The surface in question is a mostly helical patch on a bacterial anti-anti-sigma factor. It offers a binder a hydrophobic stretch of alanine, valine and methionine, with polar and charged residues around it. Our starting nanobody covers this patch with its three binding loops, CDR1 to CDR3, and part of its framework.

The target: MDRVPILRLQDYLLVTIQVELHDQLAVTLQDDLTQTLSRTHASGVLIDISALEIVDSFIGRTLAHIAAMARVMDANTVIVGMRPAVAITLVELGMTLDGINTALNVDKGMALLRDLGSEGLETDDA

The starting binder: QVQLQQSGGGLVQAGGSLRLSCAASGRTFGIPYTGWFRQAPGKEREFVGGIEKSGEDTTYADSVRGRFTISRDDAKATVYLQMNSLKPEDTAVYYCATVLDGDKPIIRLAPKIWGQGTQVTVSS

Co-folded model of the target and the binder:
């Protein structure tokens, strides 16, 4: 299977990254997420990376691109399950965590997505 | 402040081609993703396609895959939507949208920025 599965949880999408995310798998995931967001109008994306023990700059850039794409599609992204060693590695690679929503697990991520959707400051009209 | 200026629409016969442009004003090295959307009268706005910063990853809605191509010119800070083999069903107002990546992210949910819209009309 050369696809990362996308699960629907209420108004959110859940993606779990259990294997190394090579170039083609990352492109496929981004395409699948874009299509699924377009079809479902999901308001949030949860990306579970609890299975990742080691990350590199490619993974970091991929996560940032997914978050930006999702935001353009009117969805917020929360990364859940980030291990402390992974967070340290991302900072050492020059990535800031300030632009990334994070939570301890899926339950906490869903709560954060609800809070982000209820802030009432967003304007989506052109 | 950054604005998106669209151009290139118009009236075309079915089977024809048009190229839409979405030009960003100001400093634009931090635009991670640009999406194209369209809205026909009485219908919901739908995703058409998008392109990420490197220009290597493009995504298209199934209804336009193989007919539309998205490209970018970083020197002009412009994203293009090339529309070929146009059908009457492609008639809509087309919008580009992006989020900005600043020097320091202040807000995780940086405001989405929209272009002003460009009418495309495909006659049968």
């Amino acid at each position: 299977m050369d696809r990362v599965p996308i699960l629907r949880l209420q108004d959110y999408l859940l993606v779990t990254i259990q294997v190394e995310l090579h170039d083609q798998l990352a492109v496929t995931l981004q395409d699948d997420l874009t299509q699924t967001l377009s079809r479902t109008h999901a308001s949030g994306v949860l990306i579970d990376i609890s299975a990742l023990e080691i990350v590199d700059s490619f993974i970091g850039r991929t996560l940032a691109h997914i978050a930006a794409m999702a935001r353009v599609m009117d969805a917020n992204t929360v990364i859940v399950g980030m291990r402390p060693a992974v967070a340290i590695t991302l900072v050492e690679l020059g990535m800031t965590l300030d632009g990334i929503n994070t939570a301890l697990n899926v339950d906490k991520g869903m709560a954060l997505l609800r809070d982000l959707g209820s802030e009432g400051l967003e304007t989506d009209d052109a | 402040q950054v604005q998106l200026q669209q151009s290139g629409g118009g009236l075309v016969q079915a089977g024809g081609s048009l190229r839409l442009s979405c030009a960003a004003s100001g400093r634009t090295f931090g635009i991670p993703y640009t999406g194209w959307f369209r809205q026909a009268p009485g219908k919901e706005r739908e995703f058409v396609g998008g392109i990420e910063k490197s220009g290597e990853d493009t995504t298209y809605a199934d209804s336009v895959r193989g007919r539309f191509t998205i490209s970018r010119d970083d020197a002009k800070a412009t994203v293009y939507l090339q529309m070929n083999s146009l059908k009457p069903e492609d008639t809509a107002v087309y919008y580009c949208a992006t989020v900005l990546d600043g020097d320091k992210p202040i807000i995780r949910l940086a405001p989405k920025i929209w272009g002003q819209g460009t009418q495309v009309t495909v006659s049968s």

All structures and outcomes here are computed predictions, and none has been measured.

At the outset, binder Tyr33, Phe37, Val99 and Lys112 gather around target Val72, while binder Phe47 lies against target Thr34, Ser38 and Met73. A script chooses the changes, and each trial applies them to the current lead, the best design so far.

The first trial, A97L/L109G, is predicted to make a far poorer binder than the start. In CDR3, Ala97 only grazes target Val72, and Leu109 has no steady partner. The variant cannot be placed reliably on the target. Leucine may crowd a small space, or glycine may loosen the loop, but the contacts do not settle it.

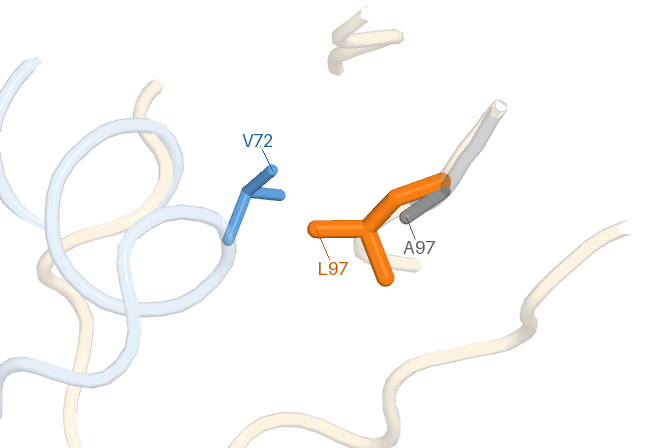
A97L overlaid on the earlier pose beside target Val72, with the old side chain gray, the new one orange and the target blue. In every panel, a dashed line is a polar contact in that particular model; a bond that most other predictions lack is treated as absent in the text.

For E52F/G102N/A110P, the prediction in two words is much better. In CDR2, Glu52 rested only against target His65, whereas Phe52 also reaches Gln30 and Met69. An aromatic ring plausibly suits that partly greasy spot better than a carboxylate. In CDR3, Asn102 now brushes target Asp98, and Pro110 settles on Gly99, where alanine had grazed Arg71. Binder Thr59 also gains a hydrogen bond to target Asp31. The three changes share the credit, and all carry forward.

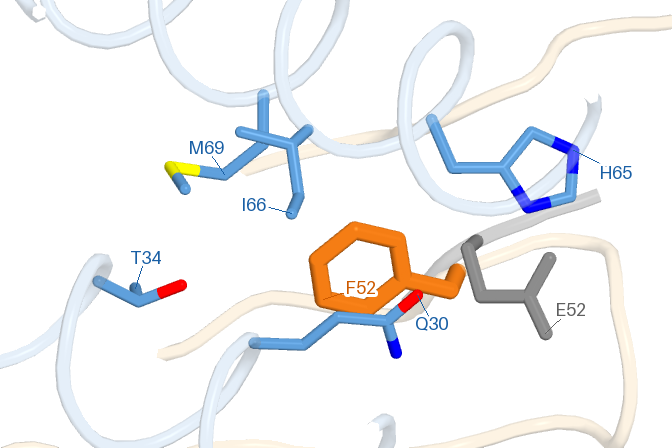
E52F with target Gln30, His65 and Met69.

With G35T/L100Q/L109I introduced, predicted affinity falls steeply. In the current lead, Gly35 skims target Val72, Leu100 has no lasting contact, and Leu109 lies on target Gly99. No dependable pose emerges for the variant, so crowding by the branched threonine or isoleucine is only a guess.

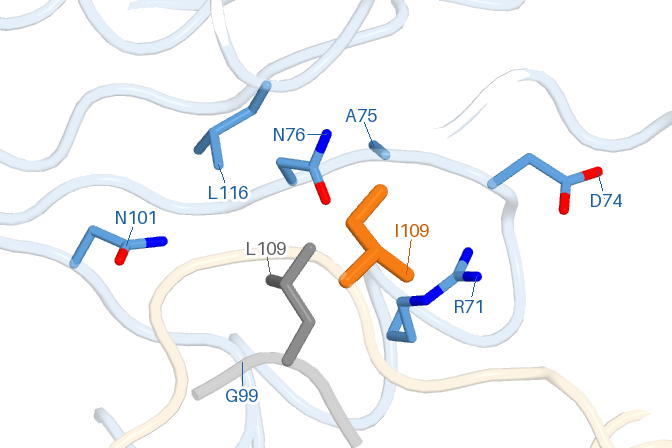
L109I overlaid on the earlier pose, with target Arg71, Gly99, Asn101 and Leu116.

In the T98R/V99I variant, the modelled hold on the target is much weaker. Binder Val99 had fitted against target Arg71 and Val72, with its neighbour Thr98 just reaching Val72. Both replacements are larger and may overfill a close fit, though the new pose is too uncertain to show it.

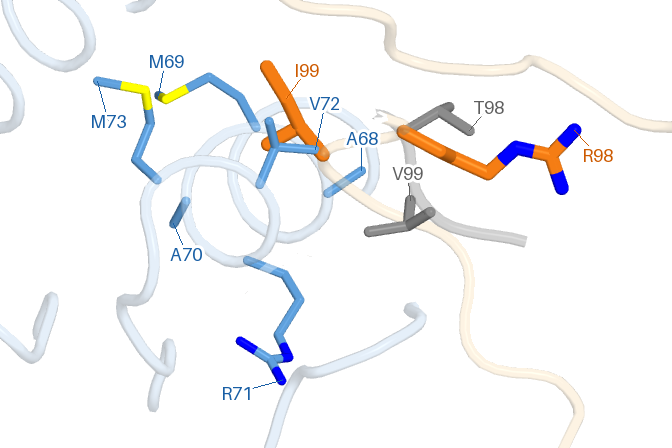
T98R/V99I overlaid on the earlier pose near target Arg71 and Val72.

Make D101F/R108N, and the nanobody is expected to bind better. Binder Asp101 sat near target Asp98, two negative charges together. Phe101 finds no steady contact, so any benefit there may come from relieving repulsion. Binder Asn108, like the arginine before it, only brushes the target's Gly99 loop. This pair joins the current lead.

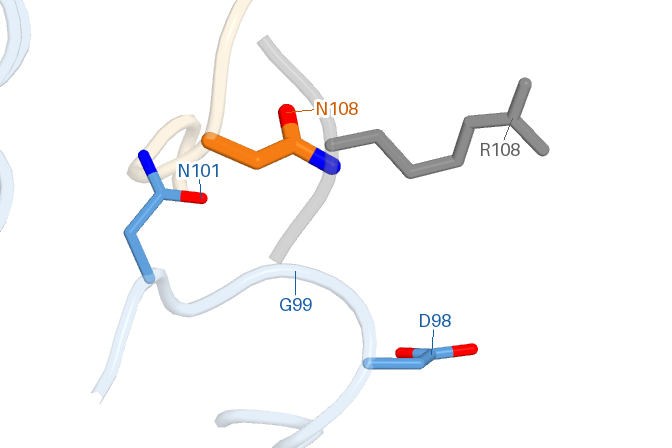
R108N with target Asp98, Gly99 and Asn101.

Against that lead, F52H/N108L/K112Y is predicted to leave a far poorer binder. Lys112 had formed a salt bridge with target Asp74 and a hydrogen bond to the backbone of Val72. Tyrosine cannot supply that charge, and histidine is a more polar partner than Phe52 for target Met69. Either could matter, as could leucine at the lightly engaged binder position 108, but there is no trustworthy pose to inspect.

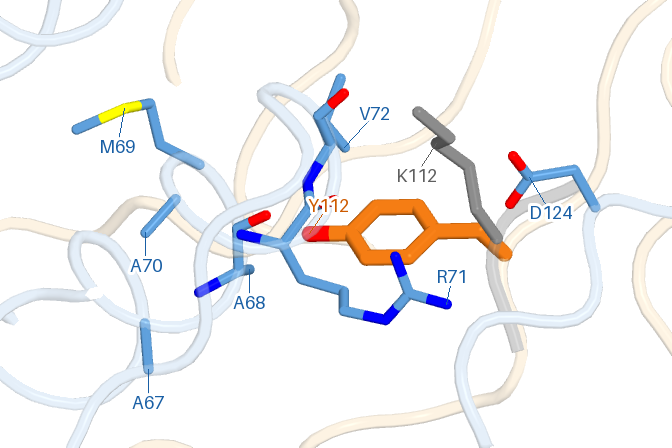
K112Y overlaid on the earlier pose near target Arg71 and Val72.

In a word, the forecast for D57T/P105T/N108R is better. Binder Asp57 lay close to target Asp31, another pair of like charges. Neutral Thr57 keeps the contact with target Val27 and the hydrogen bond to Gln30, and now nestles against Gln30 and Asp31. The restored Arg108 makes a backbone hydrogen bond with target Asn101 and touches Leu116, while Thr105 gives up a faint contact with target Met95. Elsewhere, binder Ser54 bonds to target Gln30, and binder Phe101 finds target Ala68. Charge relief is again a plausible contributor, and all three changes are kept.

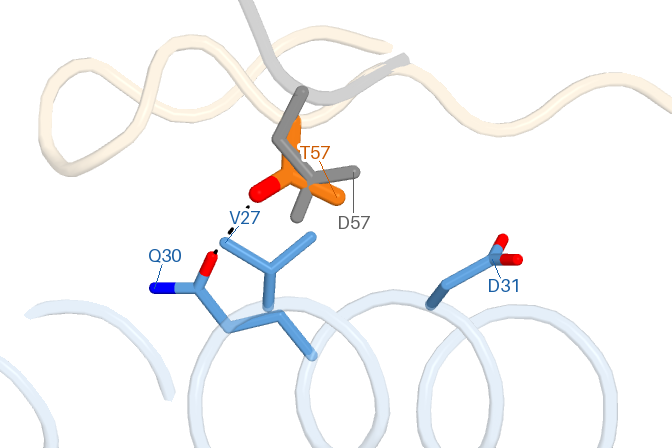
D57T with target Val27, Gln30 and Asp31.

With Y33I/F101H in place, computed affinity drops sharply. Binder Tyr33 covered target Met69 and Val72, but Ile33 reaches only Ala68. Binder His101 keeps target Ala68 and loses Ala67. The pose shifts, and binder Pro32 loses its packing too. Large rings may be what lets these loops span the hydrophobic patch.

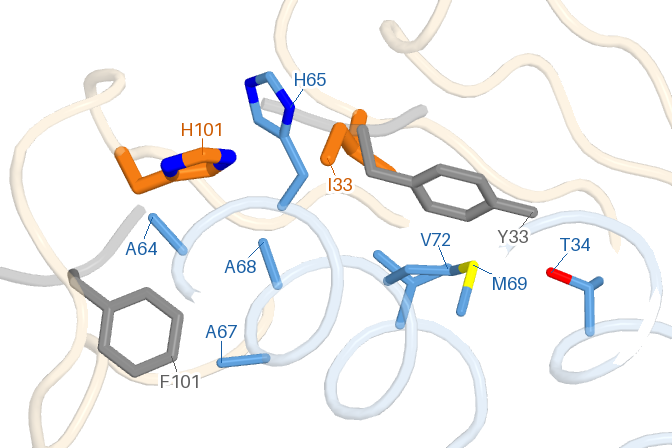
Y33I/F101H with target Ala67, Ala68, Met69 and Val72.

The F52Y/R108W/P110S variant has a much weaker predicted grip. It alters three contacts at once: binder Phe52 against target Gln30, His65 and Met69, binder Arg108 at target Asn101 and Leu116, and binder Pro110, by now on target Arg71. Added bulk or a floppier loop could be responsible, but the variant has no convincing placement.

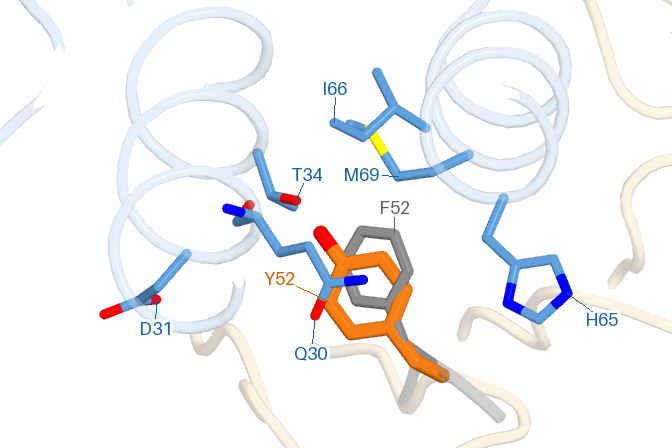
F52Y overlaid on the earlier pose, with target Gln30, His65 and Met69.

If Y33K/F52L/A97N is made, the nanobody is predicted to bind far worse. Lys33 hydrogen bonds to target His65 but leaves Val72. Leu52 slides off target Gln30 and His65 toward Val72 and Met73, and Asn97 bonds to the backbone of target Val72, a residue that alanine only grazed. The pose moves, and the new contacts apparently fail to repay the lost ones, including those of binder Pro32.

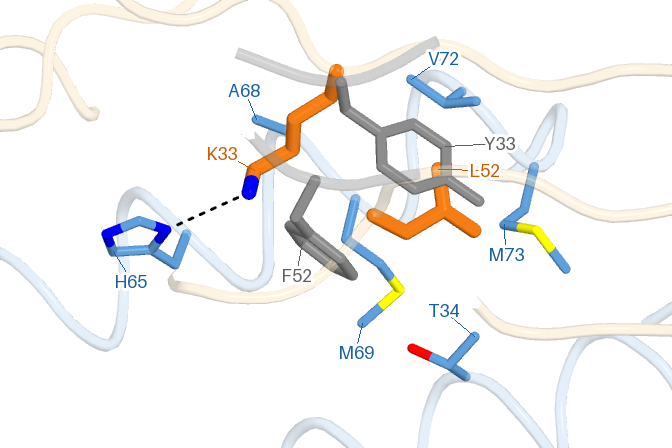
Y33K/F52L with target His65, Met69, Val72 and Met73, the old binder overlaid on the new pose.

Next to the current lead, T59I/A97Y/R108F is modelled as a much poorer binder. Isoleucine lacks the hydroxyl with which Thr59 can bond to target Asp31, tyrosine adds bulk beside target Val72, and phenylalanine replaces the arginine lying on target Leu116. With no reliable pose, all three remain suspects.

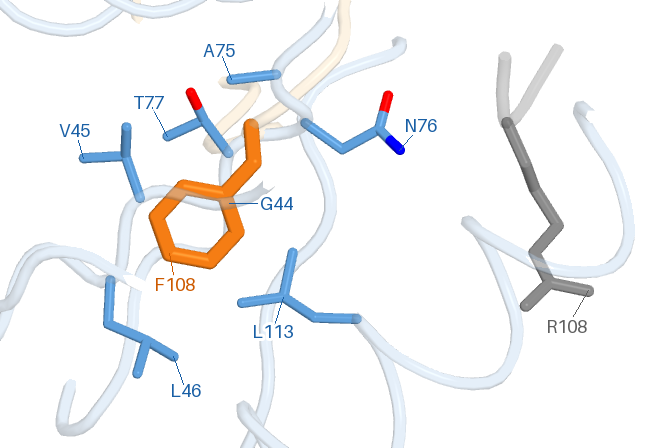
R108F overlaid on the earlier pose, with target Val45, Asn76 and Leu113.

The computed verdict on P32K/V99F/D103S is far worse. Lys32 keeps proline's partners, target His65 and Ala68, and binder position 103 stays out of contact. Phe99, however, touches target Ala68 and Arg71, where valine touched Arg71 and Val72. The binder shifts, and its Ser54 and Thr57 both lose their hydrogen bonds to target Gln30. Extra bulk in one loop may be prying another loose.

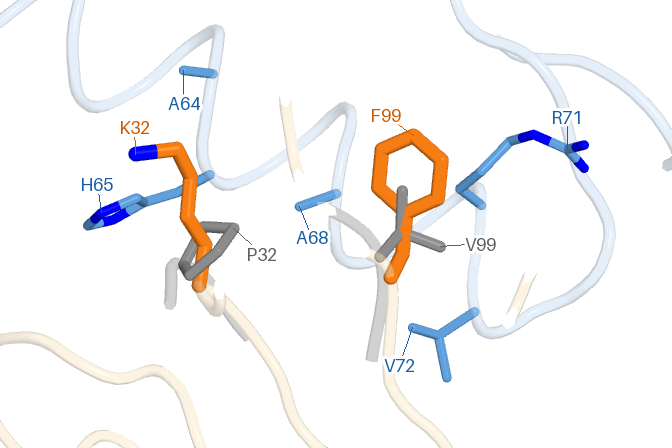
P32K/V99F with target His65, Ala68, Arg71 and Val72.

Once P32F/S54R/F101Y is introduced, predicted affinity falls a long way. Binder Ser54 had hydrogen bonded to target Gln30 and His65. The much longer Arg54 makes neither bond and ends up beside the target's positive Arg61. Phe32 adds target Ala64 to proline's contacts, but Tyr101 comes away from target Ala67 and Ala68 as the pose changes. Lost bonds and repulsion probably both contribute.

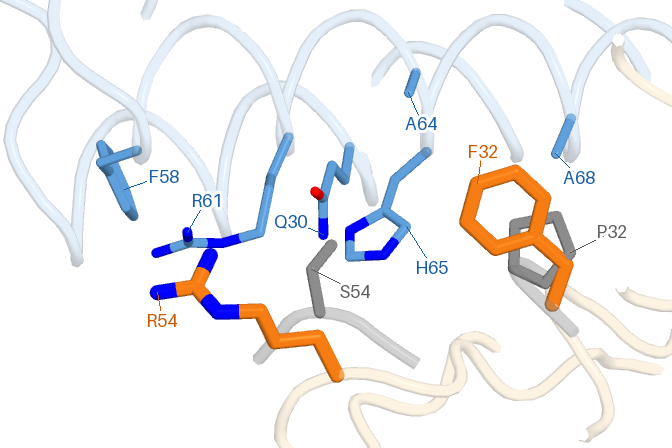
P32F/S54R with target Gln30, Arg61, Ala64 and His65.

In the P32H/F52L variant, the binder's hold is expected to be far weaker. Pro32 and Phe52 both leaned on target His65, and also on Ala68 and Met69 respectively. The replacements may fit that helix poorly, although the uncertain pose leaves no new contacts to compare.

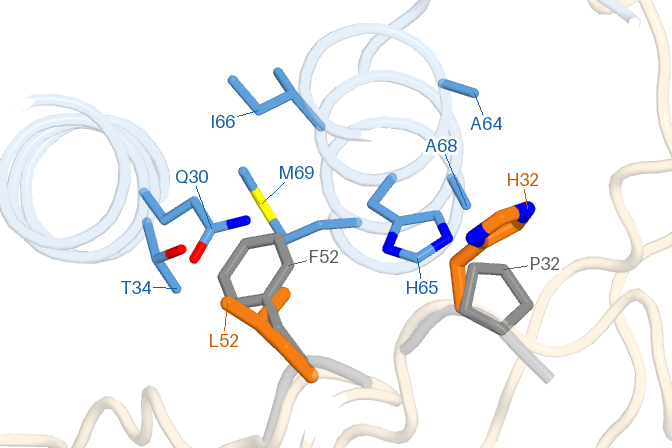
P32H/F52L overlaid on the earlier pose, with target His65, Ala68 and Met69.

Make V99I/L109F/K112G, and predicted binding is much worse. Ile99 adds target Ala68 to valine's contacts, and Phe109 trades leucine's place on target Leu116 for Ala67, Ala68 and Arg71. Gly112, though, loses lysine's contact with target Val72 and its salt bridge to Asp74. The shifted pose also breaks the bridge from binder Asp62 to target Arg39. The added packing seems not to cover these losses.

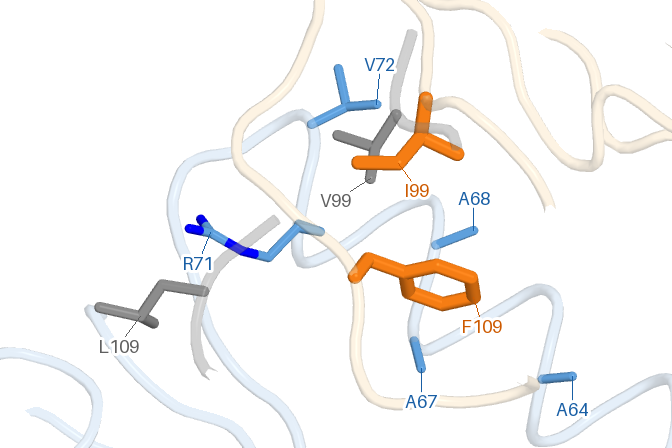
V99I/L109F with target Ala67, Ala68, Arg71 and Val72, the old binder overlaid on the new pose.

The best design overall comes from the seventh trial and carries E52F/D57T/D101F/G102N/P105T/A110P, with position 108 back at its original arginine. It is predicted to bind far better than the start, with a confidently modelled interface.

Its sequence: QVQLQQSGGGLVQAGGSLRLSCAASGRTFGIPYTGWFRQAPGKEREFVGGIFKSGETTTYADSVRGRFTISRDDAKATVYLQMNSLKPEDTAVYYCATVLFNDKTIIRLPPKIWGQGTQVTVSS

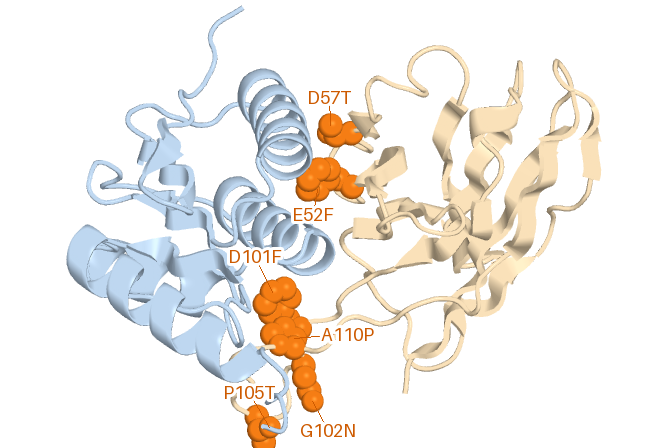
The final complex, with the target pale blue, the binder pale orange and side chains that differ from the start as orange spheres.

So what does this target want? The predictions favor close hydrophobic cover of its helix from His65 to Met73. On the binder, that means aromatic Tyr33, Phe37, Phe47, Phe52 and Phe101, alongside compact Pro32, Val99 and Pro110. Facing target Gln30 and Asp31, they favor small, neutral hydrogen bonders: binder Ser54, Thr57 and Thr59. Charges fit where they meet an opposite, as binder Lys112 does at target Asp74 and binder Asp62 at target Arg39.

Because every trial bundled its changes, lessons about single positions are inferences. Still, the predictions argue against acids near target Asp31 and Asp98, and against arginine near target Arg61. On the binder, they discourage enlarging Ala97 or Val99, putting large hydrophobic residues at 108, and replacing Pro32, Tyr33, Phe52, Leu109 or Lys112. They also favor keeping the pose, since every variant seen to shift it fared far worse, whatever new contacts it gained.